The starting design was a nanobody (VHH) modelled against the glycine cleavage system H protein from Actinomycetes. It lay across a largely acidic surface of strands and loops, using all three CDRs and part of its framework.

Target sequence: MIPEELRYTDEHAWVATKTDVLVRVGVTEYAQQQYGEVAAVRLPEVGDRVEVGAAVGEVDADDTADLYAPVSGEVVAVNDAVAEQADLLNSDPYGEGWLYEVEVDDPDALEALLDADAYQSITAA

Starting nanobody: QVQLQESGGGLVQPGGSLRLSCAASGRTDNIASMSWFRQAPGKEREFVATAFWSSGSTFYADSVQGRFTVSRDNAKNTVYLQMNSLKPEDTAVYYCAILIIISRTTVEHYWGQGTQVTVSS

Computed backbone of the complex, before any changes:
């Protein structure tokens, strides 16, 4: 499933716009299926700066995989529930399995993200 | 819970300058940032500038880079926008916005009512 209202990266992050400058970030269903059963998630901290393409966290599943930031900005919220109970990511990656929220440096950078059709092409190939 | 009051708008000739202010009151214990947006008639609201509260870092839309300067006064919970070399295309209602961190999982976003800036001869 690839929600049409979200934006995506080729590193399998989804991005939901909450306000003009605030985005929510998670991993796609495709990514969760590639990881396998996720046992733990390490999230960035509120107040951290993140840079597009840089590793900002990890998932522990069959192997350890890095989480890459889809945008540059400042982390303003983290999902403590998924850090406490990674099963939320396995069962609801687009909802309760969200990971963190970022205030973006430049909202125009969101236009570089993939729409659902473009992301589907990446995962189908 | 948070109120924003913009001021400083007005009519100015091309090439002129204006300084906007926005003061926040109410629950302002943990400000993440204060920002400026603008909306011209018939257009969508667009980003202008942000001042991050703790670091003091500033970011600008390309269209205003080098002409506008955002600054903050942490003691007064106030953000400013110094607008120089104004052009007719800068004509818009300018809105102040604030992001407040409530908890590790919750942020709140508030908007001011806007102040009109008109650049015309």
């Amino acid at each position: 499933m690839i929600p049409e209202e979200l934006r995506y990266t080729d590193e399998h992050a989804w991005v939901a716009t909450k306000t003009d400058v605030l985005v929510r970030v998670g991993v796609t269903e495709y990514a969760q299926q590639q990881y396998g059963e996720v046992a733990a998630v390490r999230l960035p901290e509120v107040g951290d700066r993140v840079e597009v393409g840089a590793a900002v966290g990890e998932v522990d599943a069959d192997d350890t995989a890095d989480l890459y930031a889809p945008v540059s900005g400042e982390v303003v919220a983290v999902n403590d529930a998924v850090a406490e109970q990674a099963d939320l990511l396995n069962s609801d990656p687009y909802g309760e399995g969200w990971l963190y929220e970022v205030e973006v440096d430049d909202p125009d950078a969101l236009e570089a993200l993939l729409d659902a059709d473009a992301y589907q092409s990446i995962t189908a190939a | 819970q948070v109120q924003l009051q913009e001021s400083g708008g007005g009519l100015v000739q091309p090439g002129g300058s204006l300084r906007l202010s926005c003061a926040a009151s109410g629950r302002t214990d943990n400000i993440a940032s204060m920002s400026w947006f603008r909306q011209a008639p018939g257009k969508e609201r667009e980003f202008v500038a942000t001042a991050f509260w703790s670091s003091g870092s500033t970011f600008y839309a390309d269209s205003v880079q080098g002409r506008f300067t955002v600054s903050r006064d942490n003691a007064k919970n106030t953000v400013y926008l110094q607008m120089n070399s104004l052009k007719p295309e800068d004509t818009a209602v300018y809105y102040c916005a604030i992001l407040i961190i409530i908890s590790r999982t919750t942020v709140e976003h508030y908007w001011g009512q806007g102040t009109q800036v008109t650049v015309s001869s």

Residues are numbered sequentially along each chain, not by an antibody scheme. The binder's Ser33, Phe52 and Leu99 gathered around target Glu103. In CDR3, Arg104 formed salt bridges with target Glu45 and Asp80, while Val107 rested on target Leu22 and Val76. Framework residues Phe37, Arg45 and Trp111 met the target loop around Asp20.

Each variant was made from the best design so far, called the template, and compared with it. All structures were computed predictions, and every effect was calculated from the modelled interface rather than measured.

## Variant 1: T105A

Thr105, in the binder's CDR3, lay against target Asp80. Shortening it to alanine was predicted to weaken binding, so threonine stayed. The variant had no reliable placement on the target, though the loss of a hydroxyl beside a polar surface may have mattered.

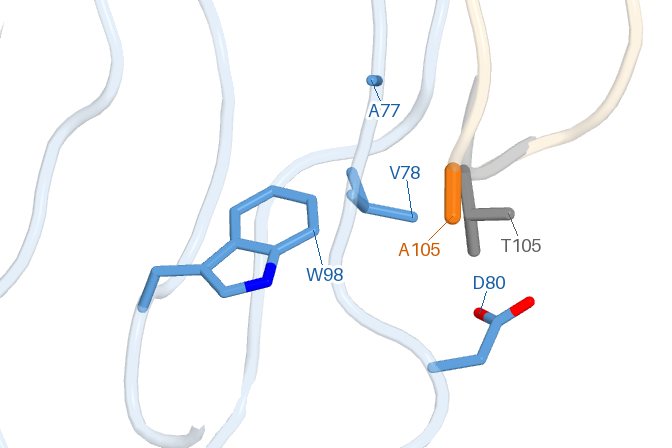
T105A near target Val78, Asp80 and Trp98, with the old side chain gray, the new one orange and target residues blue. Only one of the repeated predictions is pictured each time, with dashes for its possible hydrogen bonds; the description keeps to bonds found in a majority of the models.

## Variant 2: I101R

Ile101 of CDR3 only grazed target Val46 and Val76. The predicted effect of arginine was positive, and I101R entered the template. Arg101 packed against target Val46, and elsewhere binder Phe59 gained contact with target Arg49. Arginine's long chain probably reached Val46 more easily, and its charge may have suited the acidic target, although no salt bridge appeared.

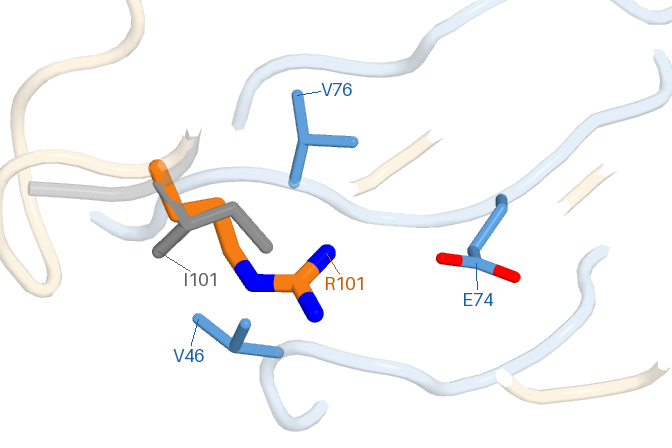
I101R with target Val46, Glu74 and Val76.

## Variant 3: F59H

In CDR2, Phe59 now rested on target Arg49 and Asp105. Histidine here was expected to hurt greatly and was not kept. No dependable bound arrangement emerged, perhaps because the smaller, more polar ring could not reproduce phenylalanine's packing.

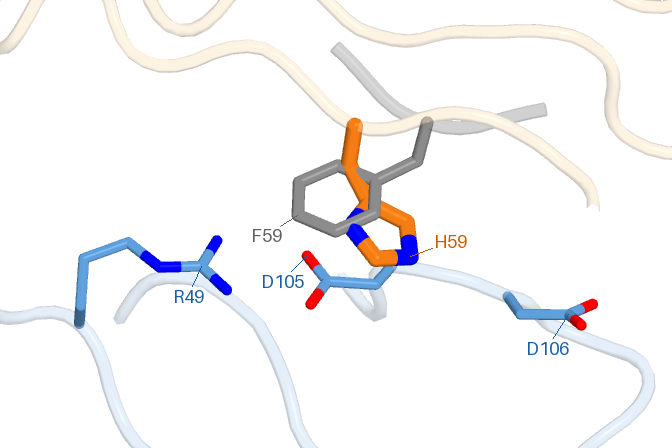
F59H with target Arg49, Asp105 and Asp106.

## Variant 4: T105E

In the template, binder Thr105 made only glancing contact with target Ala77, Val78, Asp80, Trp98 and Glu101. Glutamate was predicted to strengthen binding, and the substitution was carried forward with I101R.

Glu105 hydrogen-bonded to the backbone of target Asp80 and Ala81 and packed against target Trp98. These gains apparently outweighed the nearby negative charge of Asp80. Backbone NH groups can donate hydrogen bonds to a carboxylate even where the surrounding side chains are acidic.

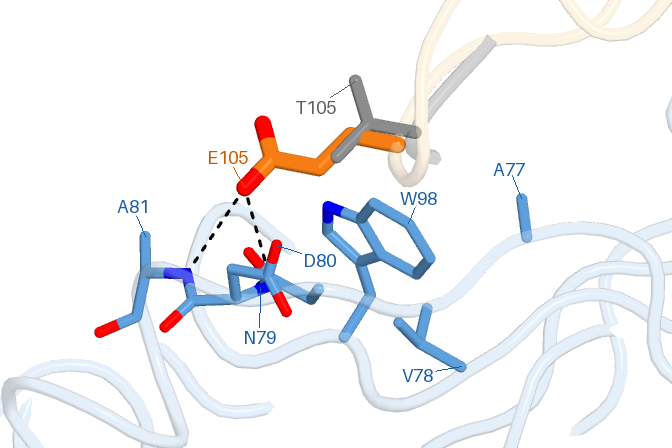
T105E with target Asp80, Ala81 and Trp98.

## Variant 5: V107L

Val107 of CDR3 sat on the hydrophobic strand residues Leu22 and Val76 of the target. Leucine had a strongly negative predicted effect, and the template was unchanged. The complex could not be modelled with confidence. Since leucine is also hydrophobic, its extra length was the likelier problem.

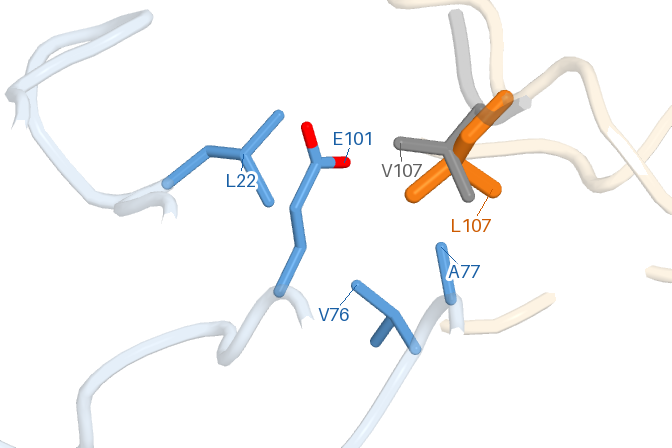
V107L laid onto the template's pose, with target Leu22 and Val76.

## Variant 6: V107Y

Tyrosine next replaced the same binder valine over target Leu22 and Val76. Binding was predicted to weaken sharply, so valine remained. With no trustworthy pose here either, the two substitutions together suggested limited room at this position.

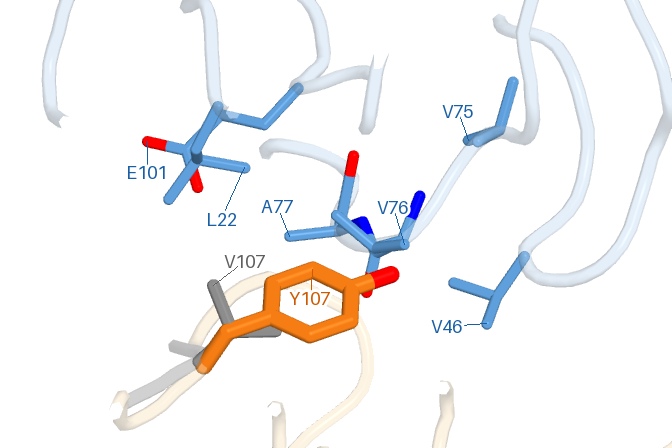
V107Y laid onto the template's pose, with target Leu22, Val46 and Val76.

## Variant 7: E105F

Binder Glu105, which bonded to the backbone of target Asp80 and Ala81 and leaned on target Trp98, became phenylalanine. This was expected to hurt considerably, and glutamate was retained. The variant's position was uncertain, but a phenyl ring cannot make those hydrogen bonds. Taken with T105A, this pointed to a preference for a polar side chain.

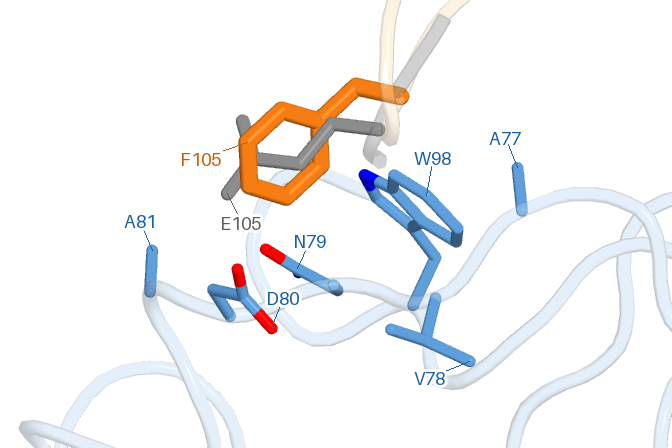
E105F with target Asp80, Ala81 and Trp98.

## Variant 8: S55N

Ser55 in CDR2 touched target Arg49 and hydrogen-bonded to target Glu74. Asparagine left predicted binding essentially unchanged, and the template kept serine. Asn55 merely brushed those residues, while binder Ser54 formed a hydrogen bond to Glu74. The neighbor may thus have compensated for the lost bond.

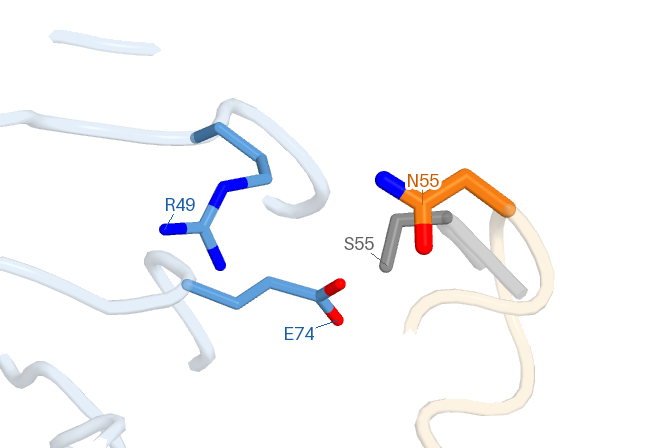
S55N with target Arg49 and Glu74.

## Variant 9: L99K

Leu99 of CDR3 packed against target Val76 and Glu103. The predicted effect of lysine was large and negative, so it was dropped. No reliable pose supported a pairing with Glu103. Leucine's branched, nonpolar shape probably suited this spot better than a flexible chain with a charge that is costly to bury.

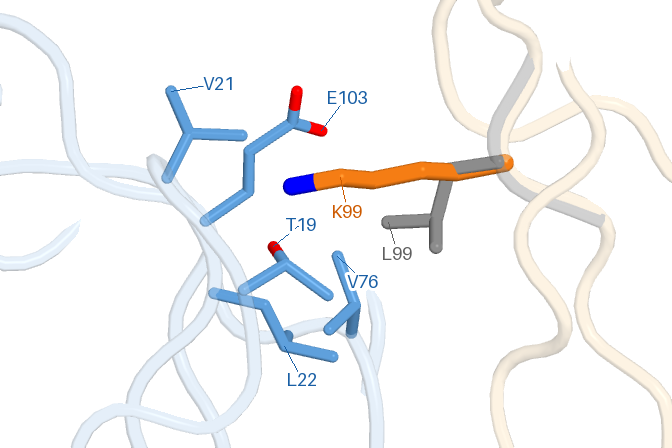
L99K laid onto the template's pose, with target Leu22, Val76 and Glu103.

## Variant 10: V107A

Binder Val107, still against target Leu22 and Val76, was trimmed to alanine. The substitution was expected to help, and it joined I101R/T105E in the template.

Ala107 kept the packing on Val76 but not on Leu22, and binder Arg101 lost a hydrogen bond it had been making to the Val76 backbone. These losses do not explain the gain. Relief of crowding is a possibility that also fits the leucine and tyrosine variants.

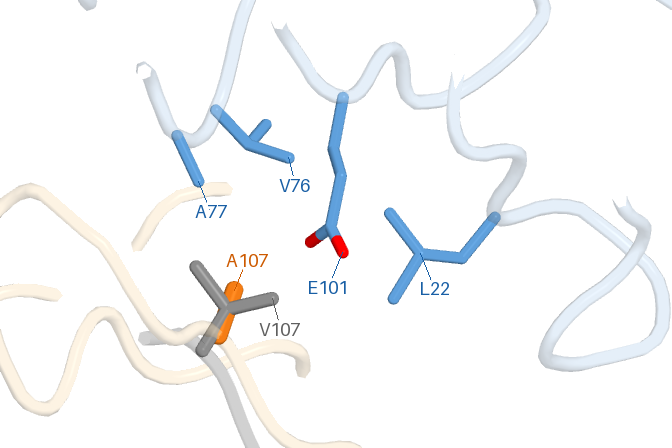
V107A with target Leu22, Val76 and Ala77.

## Variant 11: A32S

Ala32 in CDR1 lay just within reach of target Glu74 and Val76. Serine was predicted to weaken binding substantially and was not adopted. Yet Ser32 hydrogen-bonded to target Glu103, and binder Arg104 gained packing on target Asp80. The contacts left the result unexplained, showing that an added hydrogen bond need not improve a prediction.

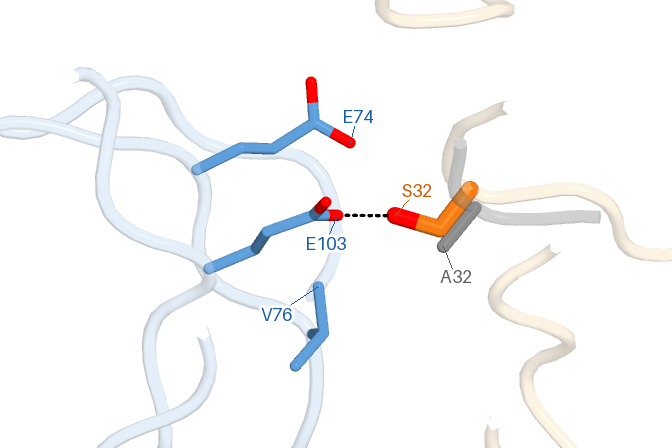
A32S with target Glu74, Val76 and Glu103.

## Variant 12: F52L

The ring of Phe52, in CDR2, lay across target Glu74 and Glu103. With leucine in its place, the predicted effect was strongly negative, and phenylalanine stayed. The model gave no convincing complex. A broad, flat ring may cover these two strand residues in a way leucine cannot.

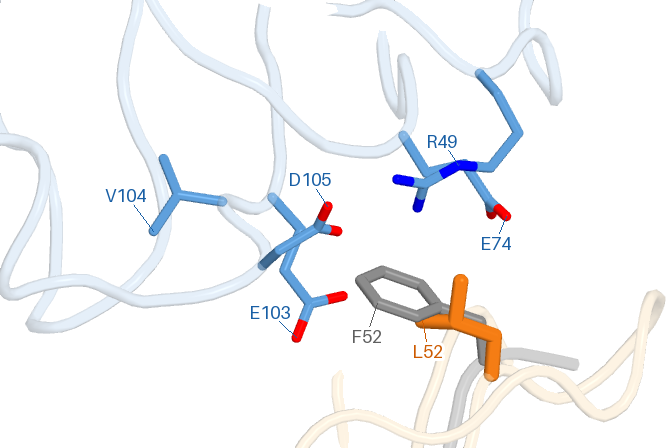
F52L laid onto the template's pose, with target Glu74 and Glu103.

## Variant 13: R104L

Arg104 of CDR3 made a salt bridge with target Asp80 and a backbone-to-backbone hydrogen bond with target Val78. Leucine was expected to hurt severely, so the template stood. The binder could not be placed reliably. Leucine could in principle keep the backbone bond, which made the missing salt bridge the more likely cause.

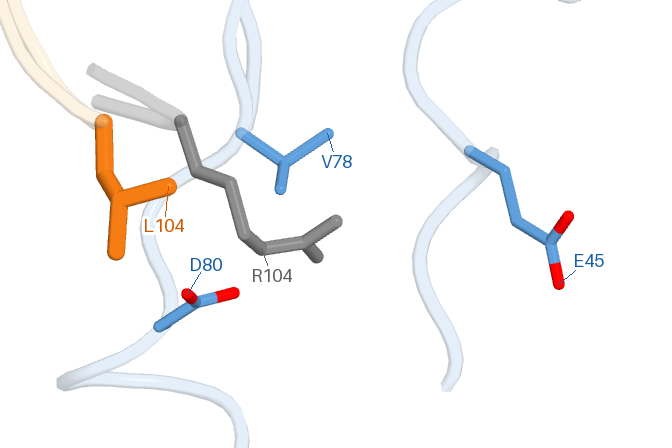
R104L with target Glu45, Val78 and Asp80.

## Variant 14: F59W

By now binder Phe59 packed only on target Asp105. Enlarging it to tryptophan had a negative predicted effect, and the change was set aside. Trp59 kept that packing and added a hydrogen bond to Asp105, while binder Phe47 gained contact with target Val21. Nothing in these contacts accounted for the decline, though the larger ring may have fitted less comfortably.

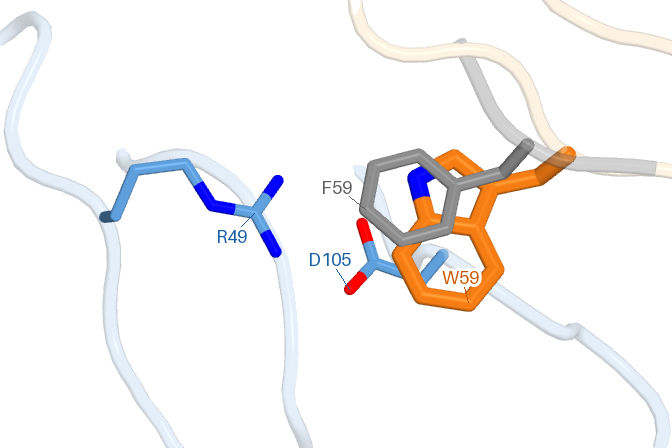
F59W with target Arg49 and Asp105.

## Variant 15: L99Y

Tyrosine replaced binder Leu99 where it met target Val76 and Glu103. Much weaker binding was predicted, and leucine was kept. As with lysine, the pose was unresolved. Both replacements are longer and have polar tips, suggesting that the site favored a compact hydrophobic residue.

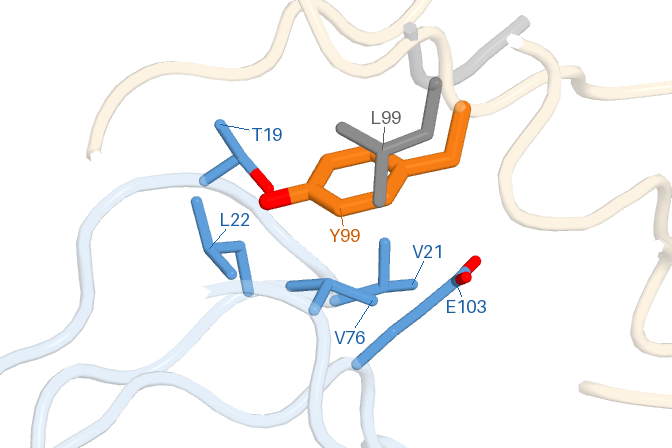
L99Y laid onto the template's pose, with target Leu22, Val76 and Glu103.

## Variant 16: F59L

Binder Phe59, resting on target Asp105, was changed to leucine. This substitution was expected to hurt markedly and went no further. No confident arrangement was found. Across histidine, tryptophan and leucine, the large, mostly nonpolar aromatic was tolerated best, so both ring shape and hydrophobicity probably mattered.

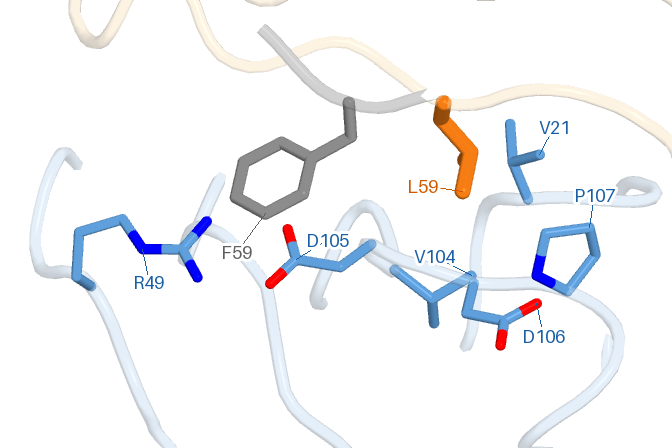
F59L with target Arg49, Asp105 and Pro107.

## Variant 17: S35N

Ser35 of CDR1 made only faint contact with target Glu103. The predicted effect of asparagine was about neutral, and serine remained. Asn35 reached Glu103 with a hydrogen bond, and binder Phe47 picked up contact with target Val21. The new bond may only have repaid the cost of removing water from its partners.

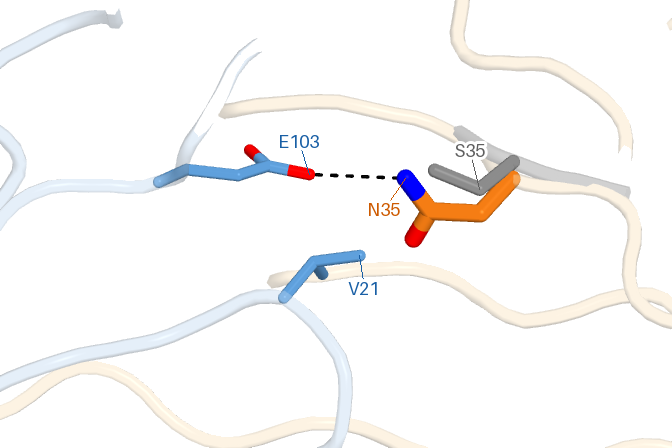
S35N with target Val21 and Glu103.

## The final design and what the target wants

The best design overall carried I101R/T105E/V107A, all in CDR3. It was predicted to bind far better than the starting nanobody, with moderate confidence in the modelled interface.

Final nanobody: QVQLQESGGGLVQPGGSLRLSCAASGRTDNIASMSWFRQAPGKEREFVATAFWSSGSTFYADSVQGRFTVSRDNAKNTVYLQMNSLKPEDTAVYYCAILIRISRETAEHYWGQGTQVTVSS

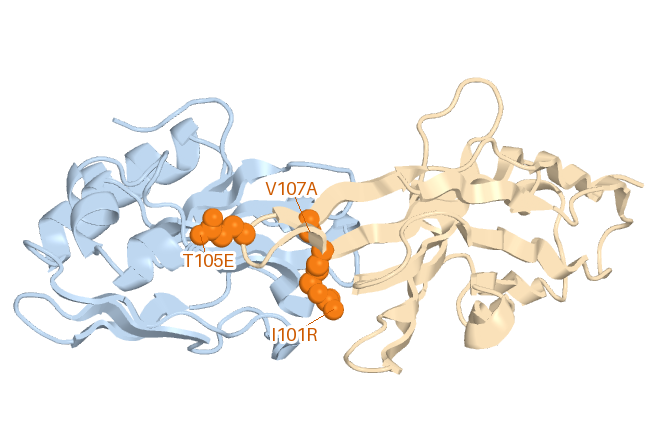
The whole final complex, with the target pale blue, the binder pale orange and the side chains of I101R/T105E/V107A as orange spheres.

In the binder's CDR3, the predictions favored a small residue at 107 over target Val76, glutamate at 105 to reach the backbone of target Asp80, and arginine at 104 to pair with that aspartate's charge. Arginine was also favored over isoleucine at 101, although it kept no clear contact in the final model.

Elsewhere, the predicted interface relied on the binder's compact, nonpolar Leu99 against target Val76 and Glu103, its Phe52 ring over target Glu74 and Glu103, and its Phe59 ring on target Asp105. Contacts from binder Ser33, Phe37, Arg45, Phe47 and His109 persisted but were never tested by substitution.

The predictions argued against added bulk at binder position 107, long polar-tipped residues at 99, nonpolar replacements at 104 or 105, serine at 32, and replacing Phe52 or Phe59. Extra hydrogen bonds to target Glu103 or Asp105 brought no predicted benefit, which suggested that fitting each site in size and shape mattered more than adding polar contacts.